A nanobody against a YlxR domain-containing protein, swap by swap

The target is a YlxR domain-containing protein from unclassified Candidatus Arthromitus: MKAKGILIRKCIGCNERKNKNELIRICRTTSNSVEIDLTYKMEGRGAYICNNNLTCLNDSIKFNKISRALKVEIPSEIVTELQKRIDKF

The starting nanobody, numbered sequentially along its chain rather than by an antibody convention: DVQLVESGGGVVQPGGSLRLSCVASGYTSDIFLMGWYRQAPGKEREKVAHIIVLGYTDYADSAKGRFTISRDESKNTVYLQMNSLRPEDTAAYYCRAFSSRDRAYYWGQGTLVTVSS

Computed backbone of the complex, before any changes:
């Protein structure tokens, strides 16, 4: 069962602190792959962005914030997948 | 506000090509996403292709290999080159943009594409 409580993380795009359920976690795994972590529990370095604000994704890509946070280049397919998850058209 | 005007639609035979254009005007300096969507009669509007900042593109499966999206930022214009057209590509084609400044989506009025023998 899930623990009851609020886990707060900061969006690297807007720098606002939010509940993890308002954020998407991007993880650099221990094998150096970059993945979207739907569990919030994958081992590795993580970064968080708002899950409902394309402006946060835009700023994160434009100013290289994801790569800087994870210390690894972000694959284009991950960027595309992030966009799809945030823009649920 | 951002305004979008599409052009380039028309009637072509199967196997033909068309190039759609969408010109953005207004507050265009922070457009994150521009893309093409289509709606065939009796169907829901669906994504065809889009391009976001830094040139990342995404295509619907039905468009891959046949359609190419590109953007000329100096003209605030996005293009959809459509090759090897099929009757099922017949639809109204709409330009869509997301402005990071306005935190809002904008749509054009659409341009009609008819693929008919």
């Amino acid at each position: 069962m899930k623990a009851k409580g609020i886990l707060i993380r900061k969006c690297i795009g807007c720098n606002e602190r939010k509940n993890k359920n308002e954020l998407i976690r991007i993880c650099r795994t221990t094998s150096n792959s970059v993945e979207i972590d739907l569990t919030y529990k994958m081992e590795g370095r993580g970064a968080y962005i708002c899950n409902n604000n394309l402006t946060c994704l835009n700023d994160s890509i434009k100013f290289n914030k994801i790569s800087r946070a994870l210390k690894v280049e972000i694959p284009s397919e991950i960027v595309t997948e992030l966009q799809k998850r945030i823009d649920k058209f | 506000d951002v305004q979008l005007v599409e052009s380039g639609g028309g009637v072509v035979q199967p196997g033909g090509s068309l190039r759609l254009s969408c010109v953005a005007s207004g507050y265009t300096s922070d457009i994150f996403l521009m893309g093409w969507y289509r709606q065939a009669p009796g169907k829901e509007r669906e994504k065809v292709a889009h391009i976001i900042v830094l040139g990342y593109t995404d295509y619907a499966d039905s468009a891959k290999g046949r359609f190419t999206i590109s953007r000329d930022e100096s003209k605030n214009t996005v293009y959809l080159q459509m090759n090897s057209l099929r009757p099922e590509d017949t639809a109204a084609y709409y330009c869509r943009a997301f402005s990071s400044r306005d935190r809002a989506y904008y749509w054009g009025q659409g341009t009609l594409v008819t693929v008919s023998s």

Nothing here was measured in the laboratory; all structures and effects on binding are computed predictions.

The first mutant, D58N, is a poorer predicted binder than the starting design, which remains the template for further swaps. The binder's Asp58, in CDR2, rests against target Thr80 and forms a salt bridge with target Lys84. Asparagine has nearly the same shape but no charge, and the mutant cannot be placed reliably on the target. The charge pair may matter in this setting.

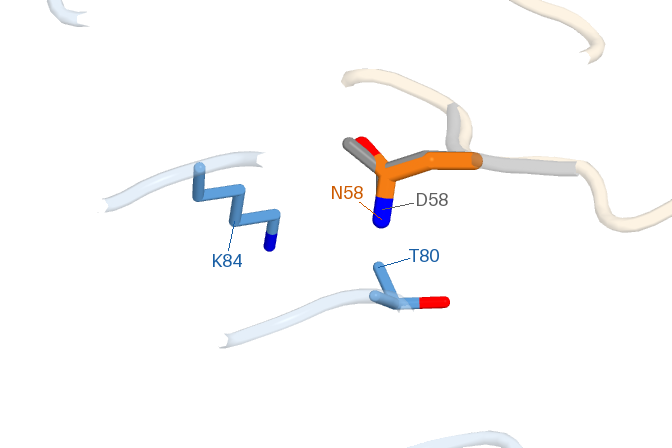
D58N laid onto the earlier design's pose near target Thr80 and Lys84, with the old side chain gray, the new one orange and target residues blue. Only one of the repeated predictions is pictured each time, with dashes for its possible hydrogen bonds; the discussion ignores those that don't recur across predictions.

With Y105H, in CDR3, computed binding is about unchanged. Tyr105 touches target Leu54 and hydrogen-bonds to target Asp87, whereas the smaller histidine lies against target Phe89. Elsewhere, binder Val53 gains contact with target Lys62 and binder Arg45 leaves Phe89. Gains and losses seem to cancel, and the template keeps tyrosine.

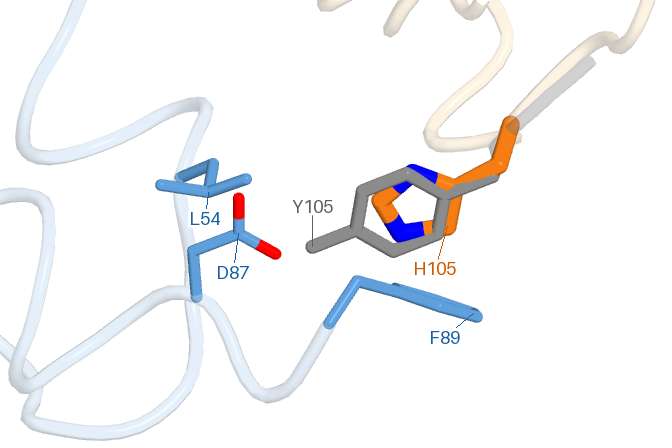
Y105H with target Leu54, Asp87 and Phe89.

Y56A is predicted to bind more weakly and is dropped. The ring of Tyr56, in CDR2, covers Ser76 and Val79 on a target helix. With only a methyl group in its place, no dependable binding arrangement emerges, suggesting that this patch needs a larger side chain.

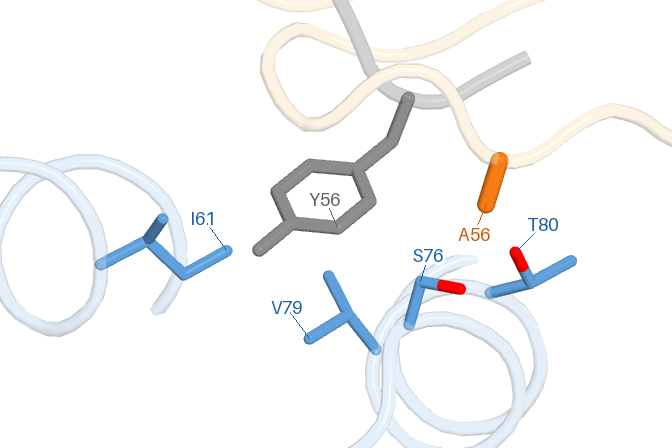
Y56A with target Ile61, Ser76, Val79 and Thr80.

F98L is expected to hurt, so the template stands. Phe98, in CDR3, presses against target Leu54. Leucine is also hydrophobic, yet the mutant's position on the target becomes uncertain. The size or flat face of the ring probably supplies something that greasiness alone does not.

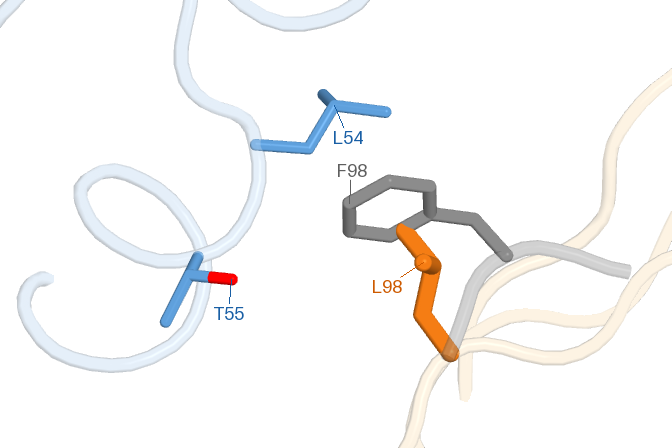
F98L with target Leu54 and Thr55.

F32I, in CDR1, makes little difference to predicted binding and is not kept. Phe32 spans target Leu54, Leu57, Asn58 and Ile61, while isoleucine reaches only Leu54 and Asn58. Binder Leu33 also loses contact with target Gln83, and binder Ser100 loses its hydrogen bond to target Asn58. The contacts do not explain why these losses cost so little.

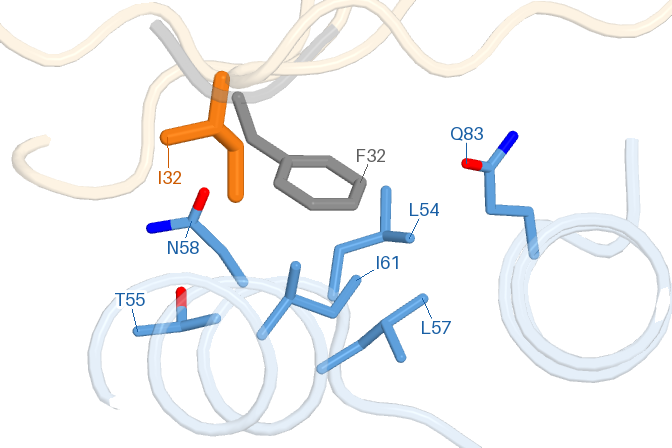
F32I with target Leu54, Thr55, Leu57, Asn58, Ile61 and Gln83.

Computed binding goes up with I52L, and this mutant becomes the template. Ile52, in CDR2, only grazes target Ile61, Val79 and Gln83, but leucine settles against Gln83. The two side chains are the same size, so moving the branch farther from the backbone likely gives a better fit.

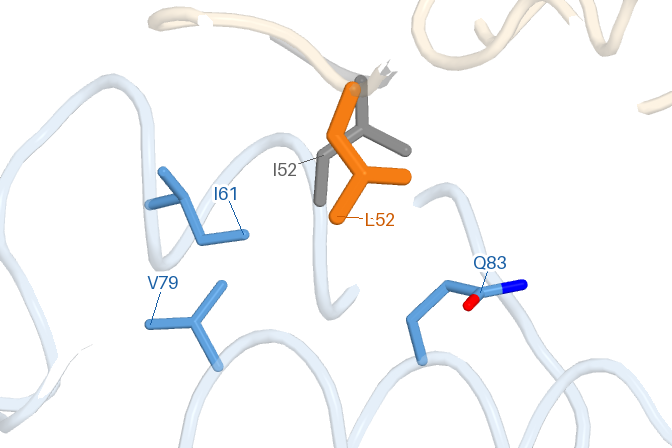
I52L with target Ile61, Val79 and Gln83.

Y105H, now made alongside Leu52, gives a better predicted binder and is carried forward. Again the residue trades target Leu54 and Asp87 for Phe89, a plausible partner for a histidine ring. This time binder Ser100 gains packing against target Asn58, and no loss appears elsewhere. The worth of a swap can depend on the rest of the binder.

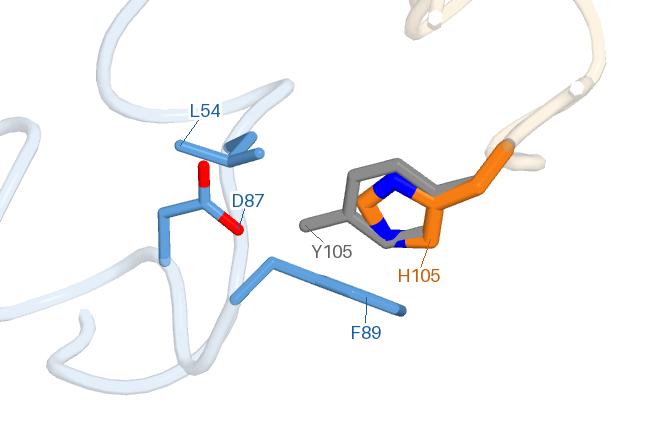
Y105H with target Leu54, Asp87 and Phe89.

S100A, in CDR3, is predicted to bind more tightly and joins the template. Serine's side-chain hydrogen bond to target Asn58 disappears, but alanine keeps the backbone hydrogen bond to target Thr55 and still nestles against both residues. A hydroxyl must shed water to bind, and this one may not have repaid that cost.

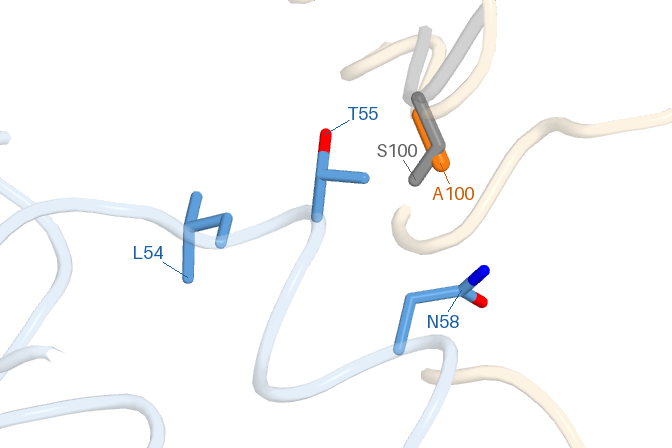
S100A with target Leu54, Thr55 and Asn58.

H50T is expected to help, and the template takes it up. At this CDR2 position, histidine and threonine both hydrogen-bond to target Gln83. The smaller residue may make that bond with less crowding, though the contacts themselves do not account for the gain.

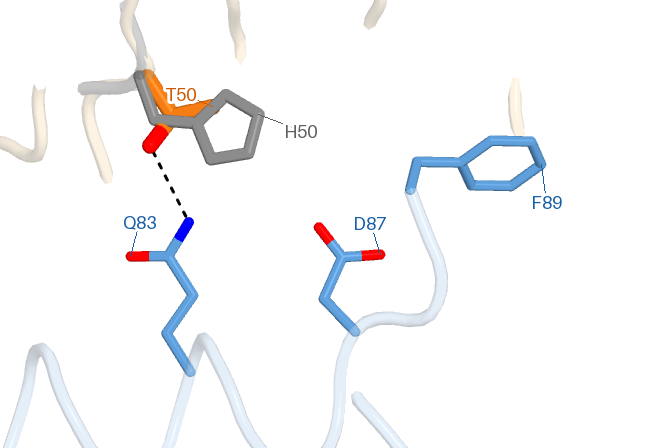
H50T with target Gln83, Asp87 and Phe89.

D30G leaves computed binding roughly where it was, and Asp30 stays. This CDR1 aspartate forms a salt bridge with target Lys62, while glycine makes no lasting contact. The bridge apparently adds little, as is common when water competes for both charges.

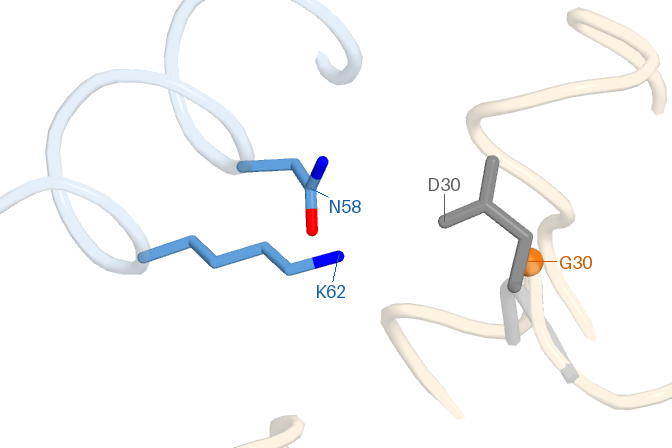
D30G with target Asn58 and Lys62.

V53I is a better predicted binder and becomes the template. Val53, in CDR2, merely brushes target Asn58, Ile61 and Lys62. Isoleucine, larger by one carbon, makes firm contact with Ile61 and Lys62. Lysine has a long hydrocarbon stem beneath its charge, so both neighbours can suit a nonpolar partner.

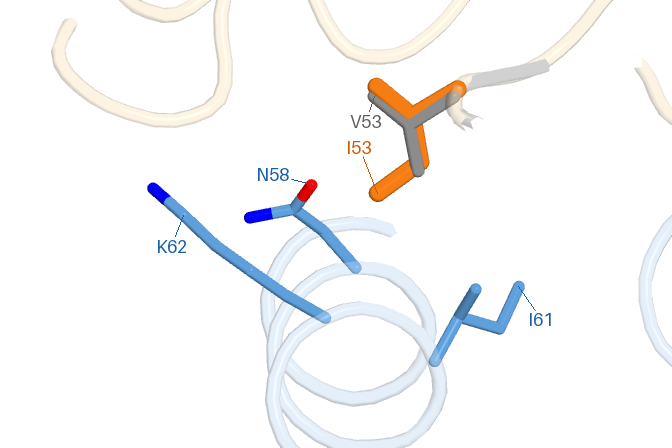
V53I with target Asn58, Ile61 and Lys62.

With L52F/I53D/F98V, computed binding falls sharply, and the mutant is discarded. Phe52 keeps target Gln83 and adds Leu57, Asn58 and Ile61, but binder Phe32 loses Leu57 and Ile61, as though displaced. Asp53 gives up isoleucine's packing, Val98 still touches target Leu54, and binder Asp30 loses its salt bridge. New contacts elsewhere, including binder Lys47 with target Phe89, do not compensate. This mutant cannot show which swap is most to blame.

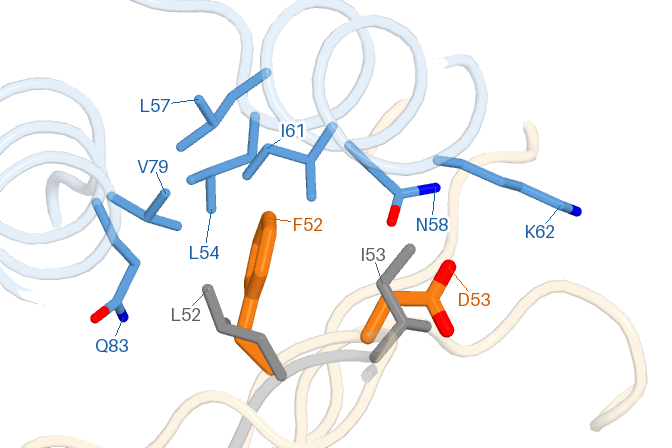
L52F/I53D with target Leu54, Leu57, Asn58, Ile61, Lys62, Val79 and Gln83.

R103N has no clear effect on predicted binding and is left out. Arg103, in CDR3, skims target Asn53 and Thr55, and asparagine skims only Thr55. A position so far toward the edge probably has little to gain or lose.

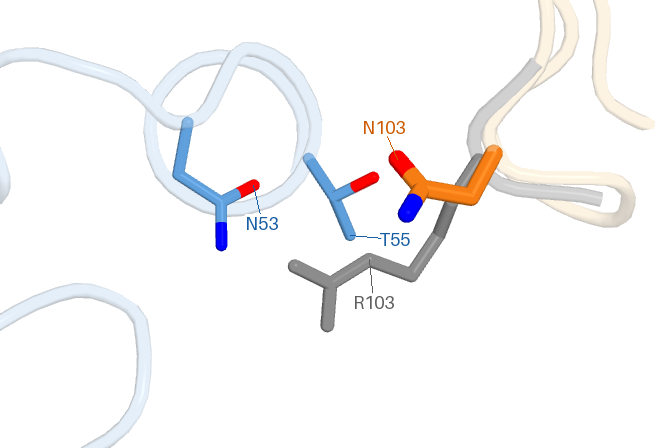
R103N with target Asn53 and Thr55.

I53E is predicted to bind more weakly, so the template retains isoleucine. Glutamate might seem a natural partner for target Lys62, but no salt bridge forms. It loses the packing against Ile61 and Lys62 and only grazes target Asn58, while binder Phe32 slips off target Leu54. As with the aspartate before it, an acid appears ill suited to this nonpolar spot.

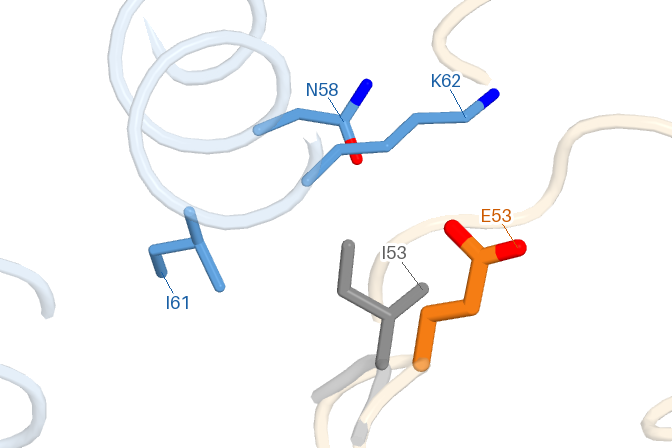
I53E with target Asn58, Ile61 and Lys62.

Computed binding rises with D58N/R101S/D102L, and all three swaps enter the template. Binder Asn58 keeps contact with target Thr80 and lets go of Lys84. By now Asp58 was touching that lysine without a salt bridge, which may be why its charge is easier to spare than in the first mutant. CDR3 positions 101 and 102 make no persistent target contact before or after. The contacts do not explain the gain, and no single swap can be credited.

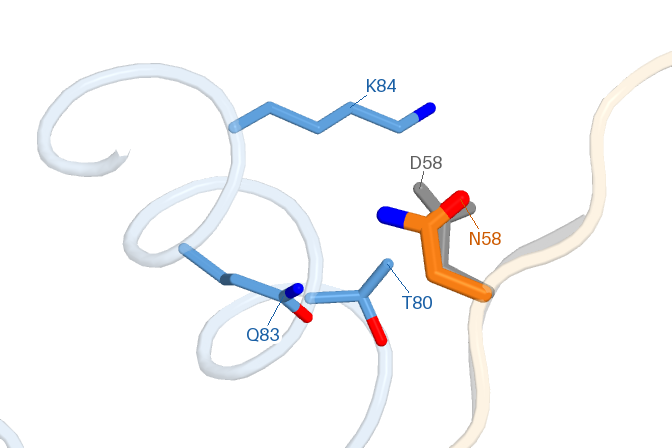
D58N with target Thr80, Gln83 and Lys84.

F98V on its own is a far poorer predicted binder and is rejected. With valine replacing the ring that meets target Leu54, the complex can no longer be modelled with confidence. This agrees with F98L in pointing to a need for a large, flat side chain, and suggests that F98V contributed to the drop in L52F/I53D/F98V.

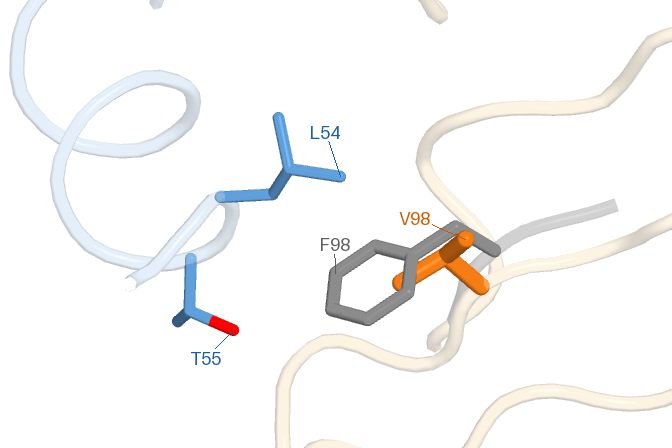
F98V with target Leu54 and Thr55.

T50G/L54Y/R103N is expected to hurt badly, and the template is unchanged. Glycine forfeits the hydrogen bond to target Gln83. The binder's Leu54, in CDR2, touches target Ile61; tyrosine keeps that contact, reaches Lys62 and hydrogen-bonds to target Asn58. However, binder Ile53 loses Ile61 and Lys62, perhaps crowded out, and the Asp30 salt bridge breaks. Asn103 stays peripheral. Since R103N was neutral earlier, suspicion falls on the other two swaps, which cannot be separated.

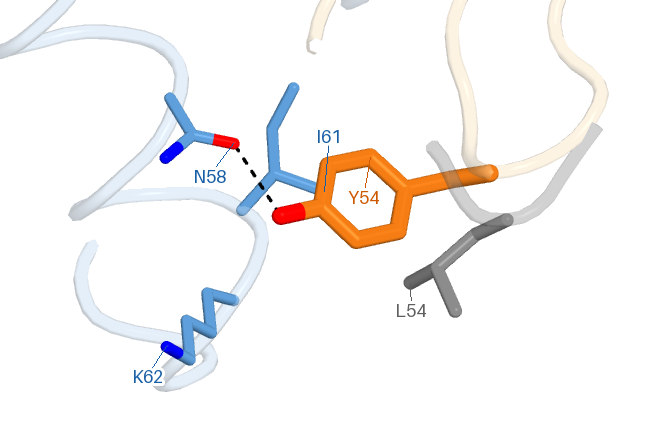
L54Y with target Asn58, Ile61 and Lys62.

L33E sends computed binding steeply down and is not adopted. In the template, this CDR1 leucine makes only glancing contact with target Gln83 and Asp87, yet the mutant has no reliable placement. Glutamate would bring a negative charge near Asp87 and might be partly buried. Even a lightly contacting position can be a poor home for a charge.

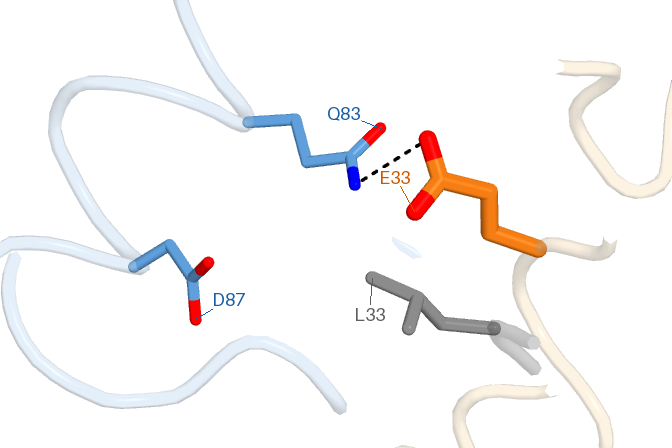
L33E with target Gln83 and Asp87.

F32G/F98P/H105Y is predicted to bind much more weakly and is set aside. Gly32 retains only a faint touch on target Asn58, Pro98 loses target Leu54, and Tyr105 leaves Phe89 to graze Thr55. The binder shifts: its Leu33 and Lys47 find new contacts, while its Asp30, Asn58 and Arg96 lose their contacts with target Lys62, Thr80 and Phe89, respectively. Removing both phenylalanine rings plausibly unseats it, though the individual effects are unresolved.

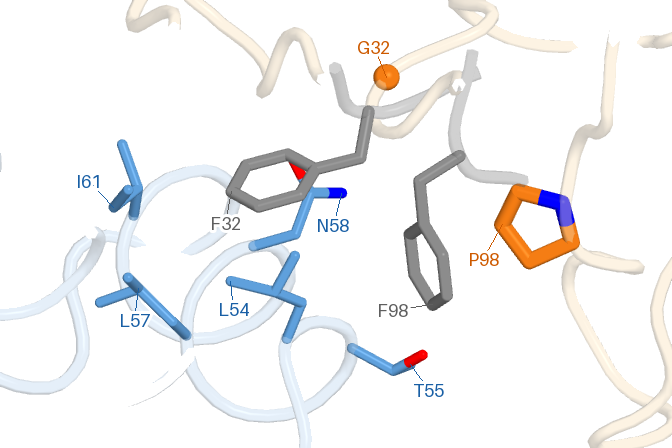
F32G/F98P with target Leu54, Thr55, Leu57, Asn58 and Ile61.

The best design overall is the last template, H50T/I52L/V53I/D58N/S100A/R101S/D102L/Y105H. It is a far better predicted binder than the starting nanobody, and its interface is modelled with confidence.

Its sequence is: DVQLVESGGGVVQPGGSLRLSCVASGYTSDIFLMGWYRQAPGKEREKVATILILGYTNYADSAKGRFTISRDESKNTVYLQMNSLRPEDTAAYYCRAFSASLRAHYWGQGTLVTVSS

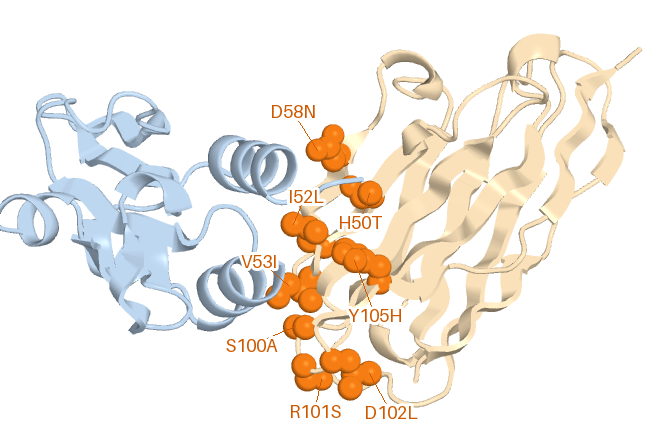
The whole final complex, with the target pale blue, the binder pale orange and side chains that differ from the start shown as orange spheres.

The predictions favor hydrophobic cover for the target helix bearing Leu54, Leu57 and Ile61. On the binder, that means phenylalanine at 98, a sizeable nonpolar residue at 32, where isoleucine is tolerated, and isoleucine at 53 beside Leu54. Alanine suits binder position 100, whose backbone hydrogen-bonds to target Thr55.

Along the target helix from Ser76 to Lys84, they favor the binder's Tyr56 over Ser76 and Val79, with Leu52 against Gln83 and Thr50 hydrogen-bonded to it. Binder Asn58 meets Thr80, but is supported only in combination with other swaps. Near the target's end, Phe89 is met by binder Tyr37, Arg96, His105 and Trp107, and Arg96 also pairs with target Asp87. Of those binder positions, only 105 was varied, and histidine's advantage there depends on context.

The predictions argue against shrinking binder positions 56 or 98 and against acids at 33 or 53. Larger rings at 52 or 54 deserve caution, since they may displace their neighbours, although they were tried only in combinations. The Asp30 salt bridge and the Arg103 side chain appear to matter little. Across this surface, computed binding responds more consistently to well-fitted side chains than to additional contacts or charges.